# Substitutions in a nanobody designed against the O-methyltransferase MdmC

The starting design is a 119-residue nanobody (VHH) modelled against the O-methyltransferase MdmC from Pseudomonadota. All structures and effects on binding described here are computational predictions, presumably reasonable but not measured.

Target sequence: MNSSLQQIAFQQQWSNVDDYLEKVLLHPSPNLDKTLEYNTSQGLPAIDVSPLQGQFLHMMVQISGAKRILEFGTLGGYSSQCMAAALPDDGLLITLEKEPEVAKVALHNIERAQLDHKIRIIVGDASKTLPTLAEEEPFDLIFIDADKESSLLYLDWSIRLGRPGSIIIIDNVIREGAILHEQRDKSTDGICQALESMLKRPEITVTALQMVGKKGWDGFALLRINTNK

Starting nanobody sequence: EVQLVESGGGVVQPGGSLRLSCAASGFTISGRVLYWYRQAAGIERELIASIGRYGITDYVDSVKGRFTISRDNSENTMYLQMNSLRAEDTGLYYCATNYYVGSPGGLVWGQGTLVTVSS

Co-folded model of the target and the binder:
């Protein structure tokens, strides 16, 4: 019996299971692999969703029948590609990125994947961009994966920019359990403010799922804007 | 040119302390789970500590309370503070991390740094 595996077995087991599941469940995806390689070469942090999480987002687009997607936080465009690949030919994903240099990395990856006709990157402060989007058609699916200290603001806008039946997904809501700490950093506080507002909002149905894997322990919240009333 | 380079190994008496460093180049450690392994002579390399992207740490029982893993994303470096060293801690210490999120099973490894605990 290898006793050294007891303490660390959780993280190693999580990683091994993710590797197995990726091997037996996912088709090769050269453009997504090149995206991760390019992001690394450009110095971006390795905070992209995992391939399995990317496939989950892809399937959520398919299941919801989404034609218009809003994404907060582009980074290098990994999740943008996962979701946009599931869009119909006339579908659109709008992704918001604060940093112009990060947006350039994402654009390179998106053009290589030949998804630039389905993905529009908007650079700048989301607080200035979001009001302009309210003048357009509502979004069917919204993925919140940007600066966490603004999570409550992004949630409020997502409900406004959606429609009855829209799906909202908020990433990184568990944060290795930091949401339970008495002292929290700004990012974790922002997430907690958003989470703690949920029961006060009769217009949504919400749940959250914890996840473990090669990226460690985290999770997401899944919301649906109610269709009754 | 993706590399992890360990440093800080050496010879120390039982009860002593050492601080190992692992510097990454060619990629950023931000967002990654980072690991320390050790290998004693004639034994398979064993995982002894890990640190998650938000700072949660795990340790094998044999080092718990004596070793502390840490990370400094701004310096692209992780550390292992080793206190109360014992003869059985002697071995080659390696740092590791996954290089690409989507890569099947791939860890990037350092070359190892030798720690010798002898009286």
């Amino acid at each position: 019996m290898n006793s050294s595996l007891q303490q660390i077995a959780f993280q190693q087991q999580w990683s091994n299971v993710d590797d197995y599941l990726e091997k037996v469940l996912l088709h090769p995806s050269p453009n997504l692999d090149k995206t991760l390689e390019y992001n690394t070469s450009q110095g971006l942090p390795a905070i992209d969703v995992s391939p399995l999480q990317g496939q989950f987002l892809h399937m959520m687009v398919q299941i919801s029948g989404a034609k218009r997607i809003l994404e907060f936080g582009t980074l290098g465009g990994y999740s943008s590609q996962c979701m946009a690949a599931a869009l119909p030919d006339d579908g659109l994903l709008i992704t918001l990125e604060k940093e112009p240099e990060v947006a350039k990395v994402a654009l390179h990856n998106i053009e290589r994947a030949q998804l630039d006709h389905k993905i529009r990157i908007i650079v700048g402060d989301a607080s200035k961009t979001l009001p302009t989007l309210a003048e357009e058609e509502p979004f069917d699916l919204i993925f919140i994966d940007a600066d966490k200290e603004s999570s409550l603001l992004y949630l409020d806008w997502s409900i406004r920019l959606g429609r009855p039946g829209s799906i909202i997904i908020i990433d990184n809501v568990i944060r290795e359990g930091a949401i339970l700490h008495e002292q929290r950093d700004k990012s974790t506080d922002g997430i907690c403010q958003a989470l703690e507002s949920m029961l006060k909002r009769p217009e949504i149905t919400v749940t959250a799922l914890q996840m473990v894997g090669k990226k460690g322990w985290d999770g997401f919240a899944l919301l649906r804007i109610n269709t009754n009333k | 040119e993706v590399q992890l380079v360990e440093s800080g190994g050496g010879v120390v008496q039982p009860g002593g302390s050492l601080r190992l460093s692992c510097a990454a180049s060619g990629f950023t450690i931000s967002g990654r789970v980072l690991y320390w392994y050790r290998q004693a002579a004639g034994i398979e390399r064993e995982l002894i500590a890990s640190i998650g992207r938000y700072g949660i740490t795990d340790y094998v029982d044999s080092v718990k309370g004596r070793f502390t893993i840490s990370r400094d994303n701004s310096e692209n470096t992780m550390y292992l503070q080793m206190n109360s060293l014992r003869a059985e801690d002697t071995g080659l210490y390696y740092c590791a991390t996954n290089y690409y999120v989507g890569s099947p099973g791939g860890l990037v490894w350092g070359q190892g740094t030798l720690v010798t605990v002898s009286s």

Residues are numbered sequentially along each chain, rather than by an antibody scheme.

All three complementarity-determining regions (CDRs) meet the target. In CDR1, S30 and R32 lie against the loop containing target P45 and A46, while V33 and Y35 rest on target Q11. In CDR2, R53, Y54 and I56 gather around target E176. In CDR3, Y99 and Y100 cover the helix bearing target L36, E37 and T40. Framework residues Y37 and L47 reach target Q12 and I8, respectively. All substitutions below are in the nanobody.

## I56L

For I56L, predicted binding to the target is higher than for the starting design. In CDR2, I56 lies against target E176 and forms a backbone hydrogen bond to it. Leucine keeps both interactions and also reaches target W217. The two side chains are equal in size, but leucine branches farther from the backbone, which may bring its nonpolar tip closer to the tryptophan ring. I56L is carried forward.

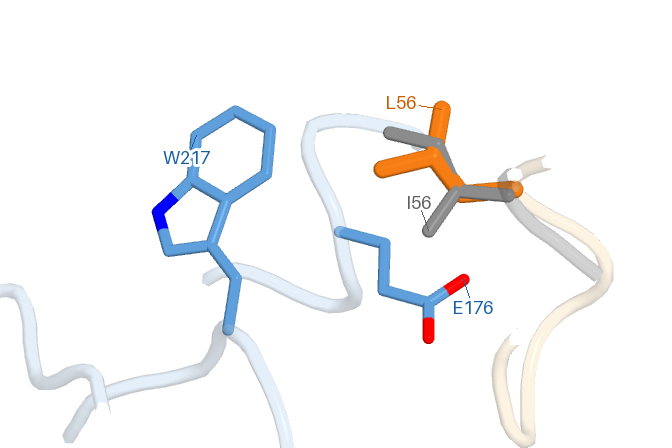
I56L beside target E176 and W217, with the old side chain in gray, the new one in orange and target residues in blue. Here and below, any dashes link polar atoms that lie close in one sampled model; only those that persist from model to model count as bonds in the text.

## Y54K and D58Q

Introduced into the best design so far, Y54K and D58Q produce a large loss in predicted binding. Both positions are in CDR2. Y54 hydrogen-bonds to target N172 and D218, rests against R175, E176 and D218, and makes a backbone hydrogen bond to E176. Nanobody D58 touches target I8 and hydrogen-bonds to its backbone. The variant cannot be placed reliably on the target, so its contacts are unknown, and this pair alone does not show which substitution is responsible. Neither is kept.

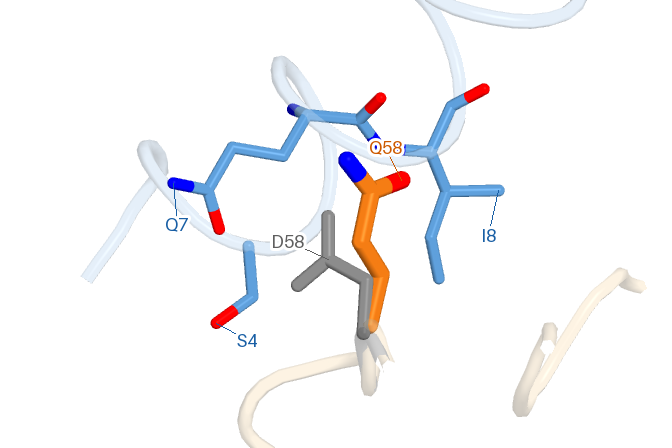
D58Q near target S4, Q7 and I8, with the variant superimposed on the earlier design's pose.

## R32K

The R32K variant is predicted to bind far less strongly than the best design so far. R32 in CDR1 lies against target A46, and with lysine no dependable binding arrangement emerges. Since both residues are positive, charge alone appears insufficient. Arginine's flat guanidinium group may offer packing or hydrogen bonding that lysine cannot reproduce. R32 stays.

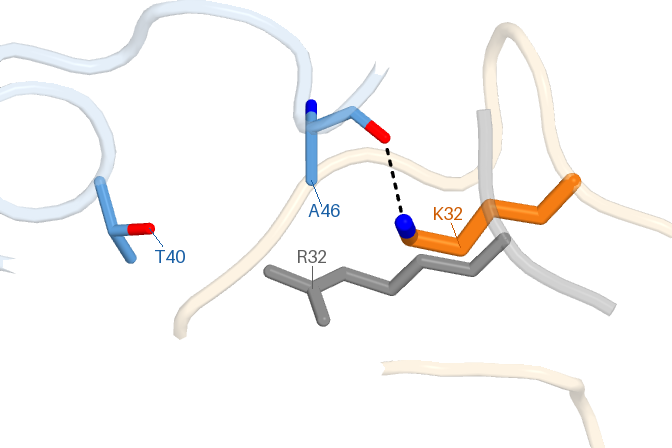
R32K with target T40 and A46.

## Y54L

For Y54L, computed binding is much lower than for the best design so far. Leucine is hydrophobic, but lacks the ring and hydroxyl with which tyrosine can both cover target R175 and E176 and hydrogen-bond to N172 and D218. The variant's position on the target is uncertain, suggesting that aliphatic bulk is a poor replacement in this polar site. The substitution is dropped.

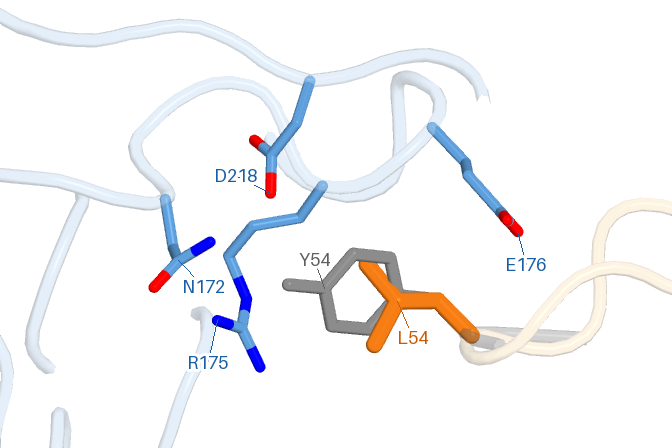
Y54L overlaid on the earlier design's pose, with target N172, R175, E176 and D218.

## R32S and P104G

Made together in the best design so far, R32S and P104G produce a loss in predicted binding. Beforehand, R32 contacts target A46, and P104 in CDR3 contacts target D19. Afterward, the complex is too uncertain for contacts to be assigned. Serine removes most of the arginine side chain, while glycine frees a backbone that proline restrains. The loss is consistent with the sensitivity seen for R32K, but the two effects are not separated here. The pair is discarded.

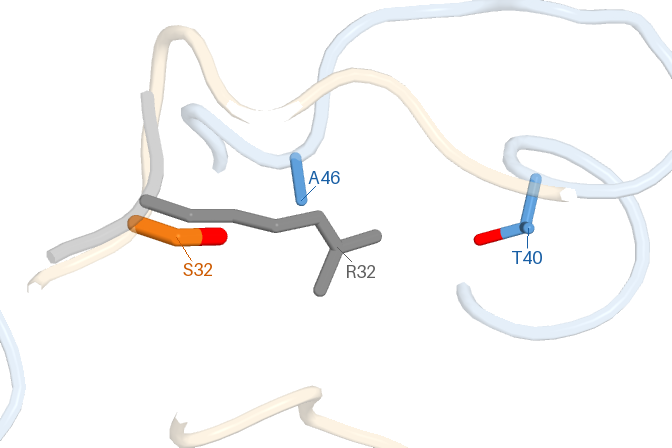
R32S with target T40 and A46.

## Y54V

The Y54V variant seems, in the prediction, to bind far less strongly than the best design so far. No reliable placement is found. Valine is short and nonpolar, and probably cannot span the distance to target N172 and D218 or replace the tyrosine surface against R175 and E176. Y54 is retained.

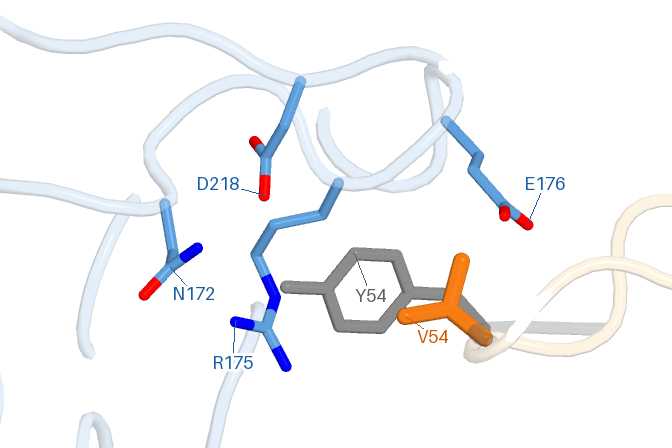
Y54V superimposed on the earlier design's pose, with target N172, R175, E176 and D218.

## Y54K

For Y54K alone, predicted binding is much lower than for the best design so far. Lysine might be expected to suit the acidic target residues E176 and D218, yet the tyrosine contacts give way to no well-defined complex. Together with the leucine and valine results, this suggests that the site favors a rigid ring with a polar tip. Y54K is also sufficient to explain the earlier loss with D58Q, whose own effect remains unknown. The variant is set aside.

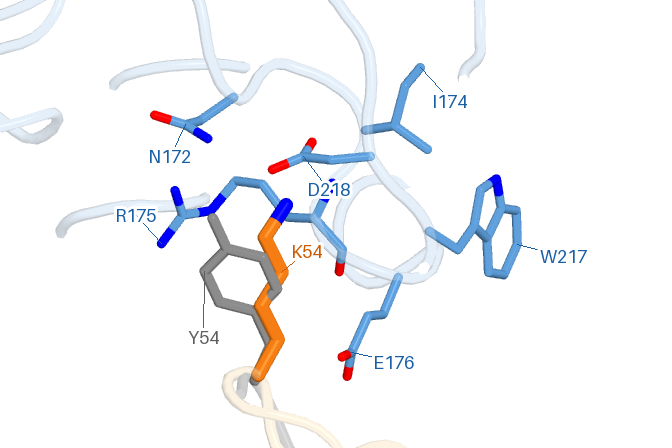
Y54K placed on the earlier design's pose, with target N172, I174, R175, E176, W217 and D218.

## Y35A

Introduced into the best design so far, Y35A produces a large loss in modelled binding. Y35 in CDR1 only grazes target Q11, yet the alanine variant has no trustworthy placement. So light a contact does not explain the result. The ring may instead support the nanobody's own binding loops. Y35 stays.

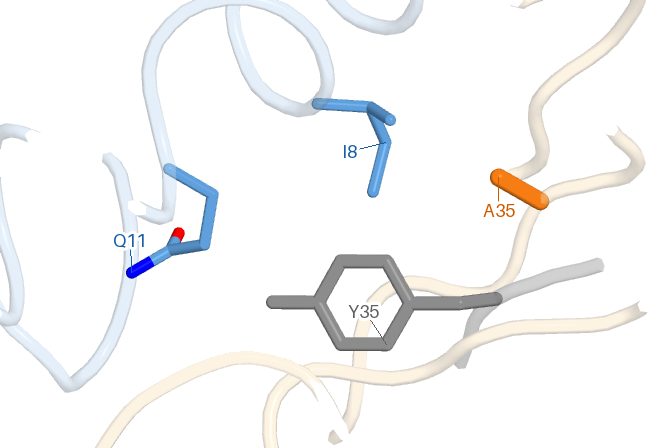
Y35A with target I8 and Q11.

## V101S

The V101S variant is expected to bind about as strongly as the best design so far. V101 in CDR3 makes only marginal contact with target L36, whereas serine settles against the neighboring E37. A small polar residue appears to be tolerated, perhaps because valine contributes little to begin with. V101S is not adopted.

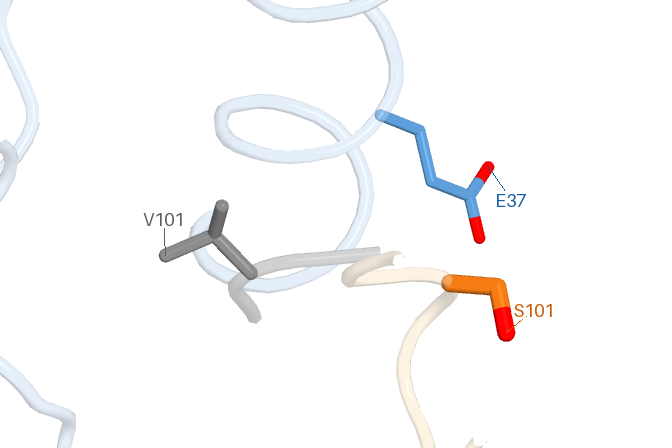
V101S beside target E37, with the earlier nanobody superimposed on the new pose.

## V101F

For V101F, predicted binding is higher than for the best design so far. Phenylalanine, like valine, merely brushes target L36, so the contacts do not account for the gain. Its ring offers more surface for packing, although this model does not show that surface being used. V101F is carried forward with I56L.

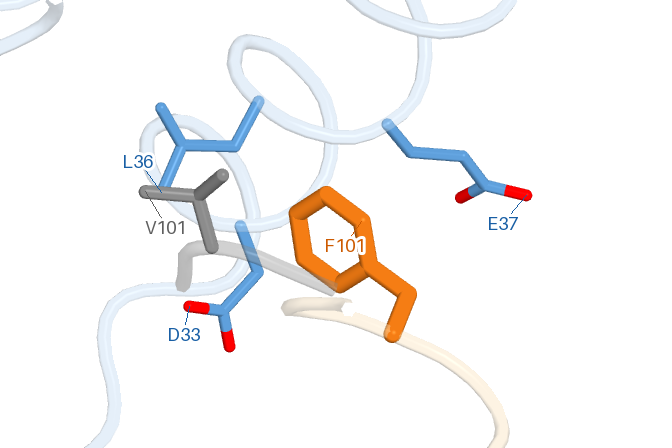
V101F with target D33, L36 and E37, the earlier nanobody overlaid on the new pose.

## S103R and P104G

Added to the best design so far, S103R and P104G produce a gain in predicted binding. At this stage, neither S103 nor P104 in CDR3 has a consistent target contact. R103 lightly touches target E22, P28 and D33, while G104 still has no regular partner.

The interface also shifts elsewhere. Nanobody V33 gains contact with target K215, D58 meets target A9, and Y99 forms a backbone hydrogen bond to target T40, while S30 loses its packing against target P45. Arginine may complement the nearby acidic residues, or glycine may let the loop settle differently, and this variant cannot distinguish the two. Both substitutions are kept.

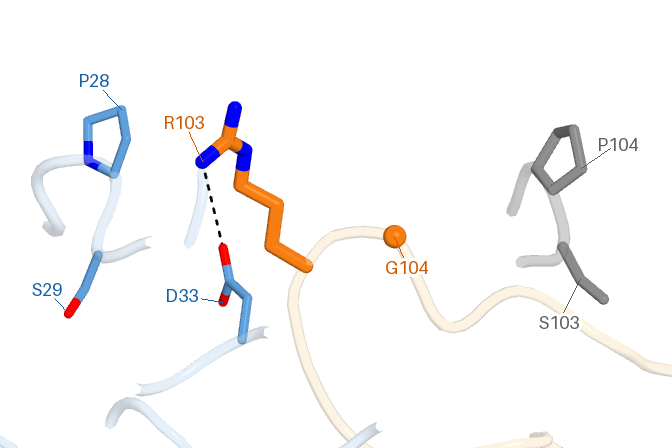
S103R and P104G near target P28, S29 and D33, with the earlier nanobody superimposed on the new pose.

## R103S

The R103S variant appears, by computation, to bind about as strongly as the best design so far. Restoring serine removes the faint contacts with target E22 and P28 and leaves one with D33. Because G104 remains, this reversion suggests that the preceding gain comes mainly from P104G, possibly through backbone freedom. It also points to R32S as the likelier cause of the loss in the earlier pairing with P104G, although the background differs. The design keeps R103.

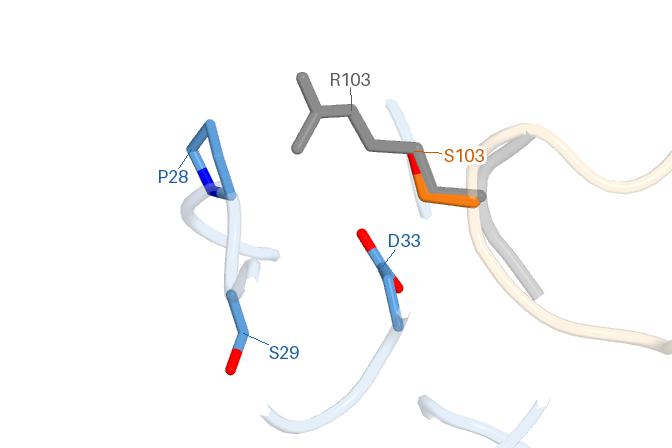
R103S with target P28, S29 and D33.

## D58E

For D58E, modelled binding is higher than for the best design so far. D58 in CDR2 now lies against target A9 and hydrogen-bonds to the backbone of F10. Glutamate rests against both A9 and F10 and bonds to the backbones of F10 and Q11. Its extra methylene preserves the charge and probably gives the carboxylate better access to the start of this target helix, where backbone NH groups are typically available. D58E is carried forward.

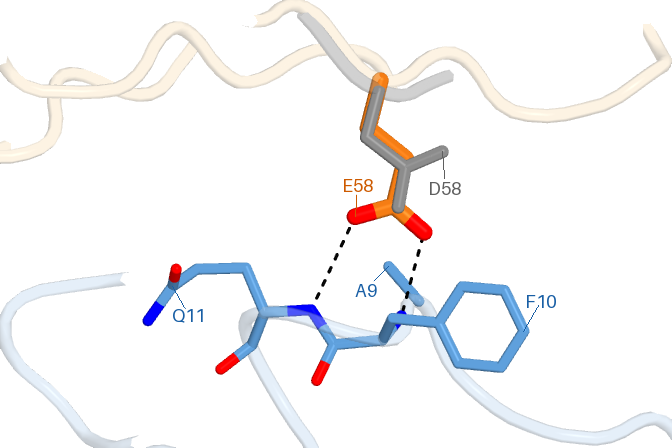
D58E with target A9, F10 and Q11.

## E58Y

Introduced into the best design so far, E58Y produces a loss in predicted binding. Tyrosine keeps the contact with target A9, but gives up the packing against F10 and the hydrogen bonds to the F10 and Q11 backbones. A new backbone hydrogen bond from nanobody F101 to target K214 apparently does not compensate. Position 58 seems to benefit more from a well-placed carboxylate than from aromatic bulk. E58 is retained.

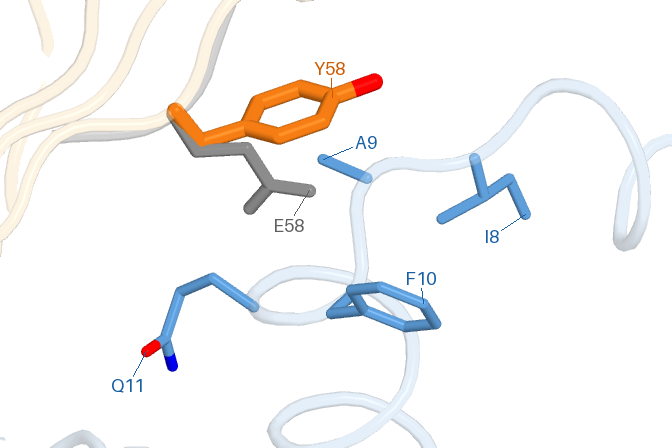
E58Y with target I8, A9, F10 and Q11.

## I56L, D58E, V101F, S103R and P104G combined

The best design overall carries these five substitutions. It is predicted to bind far more strongly than the starting design, and its interface is modelled with confidence.

Final nanobody sequence: EVQLVESGGGVVQPGGSLRLSCAASGFTISGRVLYWYRQAAGIERELIASIGRYGLTEYVDSVKGRFTISRDNSENTMYLQMNSLRAEDTGLYYCATNYYFGRGGGLVWGQGTLVTVSS

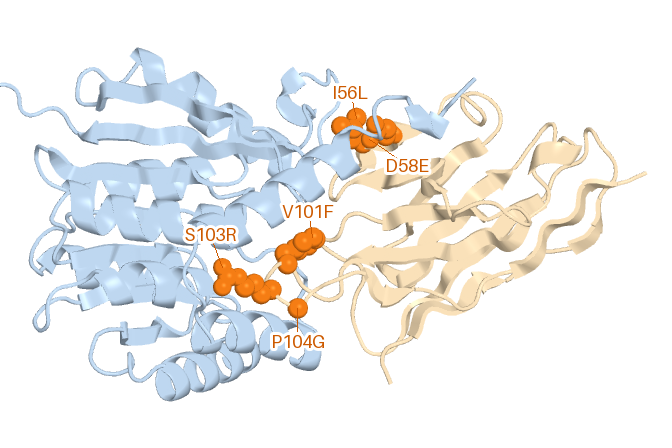
The whole final complex, with the target in pale blue, the nanobody in pale orange and the side chains that differ from the start as orange spheres.

The predictions favor a binder whose CDR2 grips target E176 through backbone hydrogen bonds from residues 53 to 56. Within that loop, they favor tyrosine at 54 to cover target R175 and E176 and bond to D218, leucine at 56 to reach target W217, and glutamate at 58 to engage the target backbone at F10 and Q11. In CDR1, they favor keeping Y35 beside target Q11, along with R32, which in the final model lies against target A46 and hydrogen-bonds to T40.

CDR3 appears more permissive. Y99 and Y100, which are not varied, cover the target helix from L36 to T40. Phenylalanine is preferred at 101, where it ultimately rests against target A46, K214 and K215, and flexible glycine appears preferable to proline at 104. Arginine and serine serve about equally at 103, even though R103 bonds to the backbones of target E22 and L26 in the final model.

The predictions disfavor aliphatic residues or lysine at 54, lysine and probably serine at 32, truncation to alanine at 35, and tyrosine in place of the carboxylate at 58.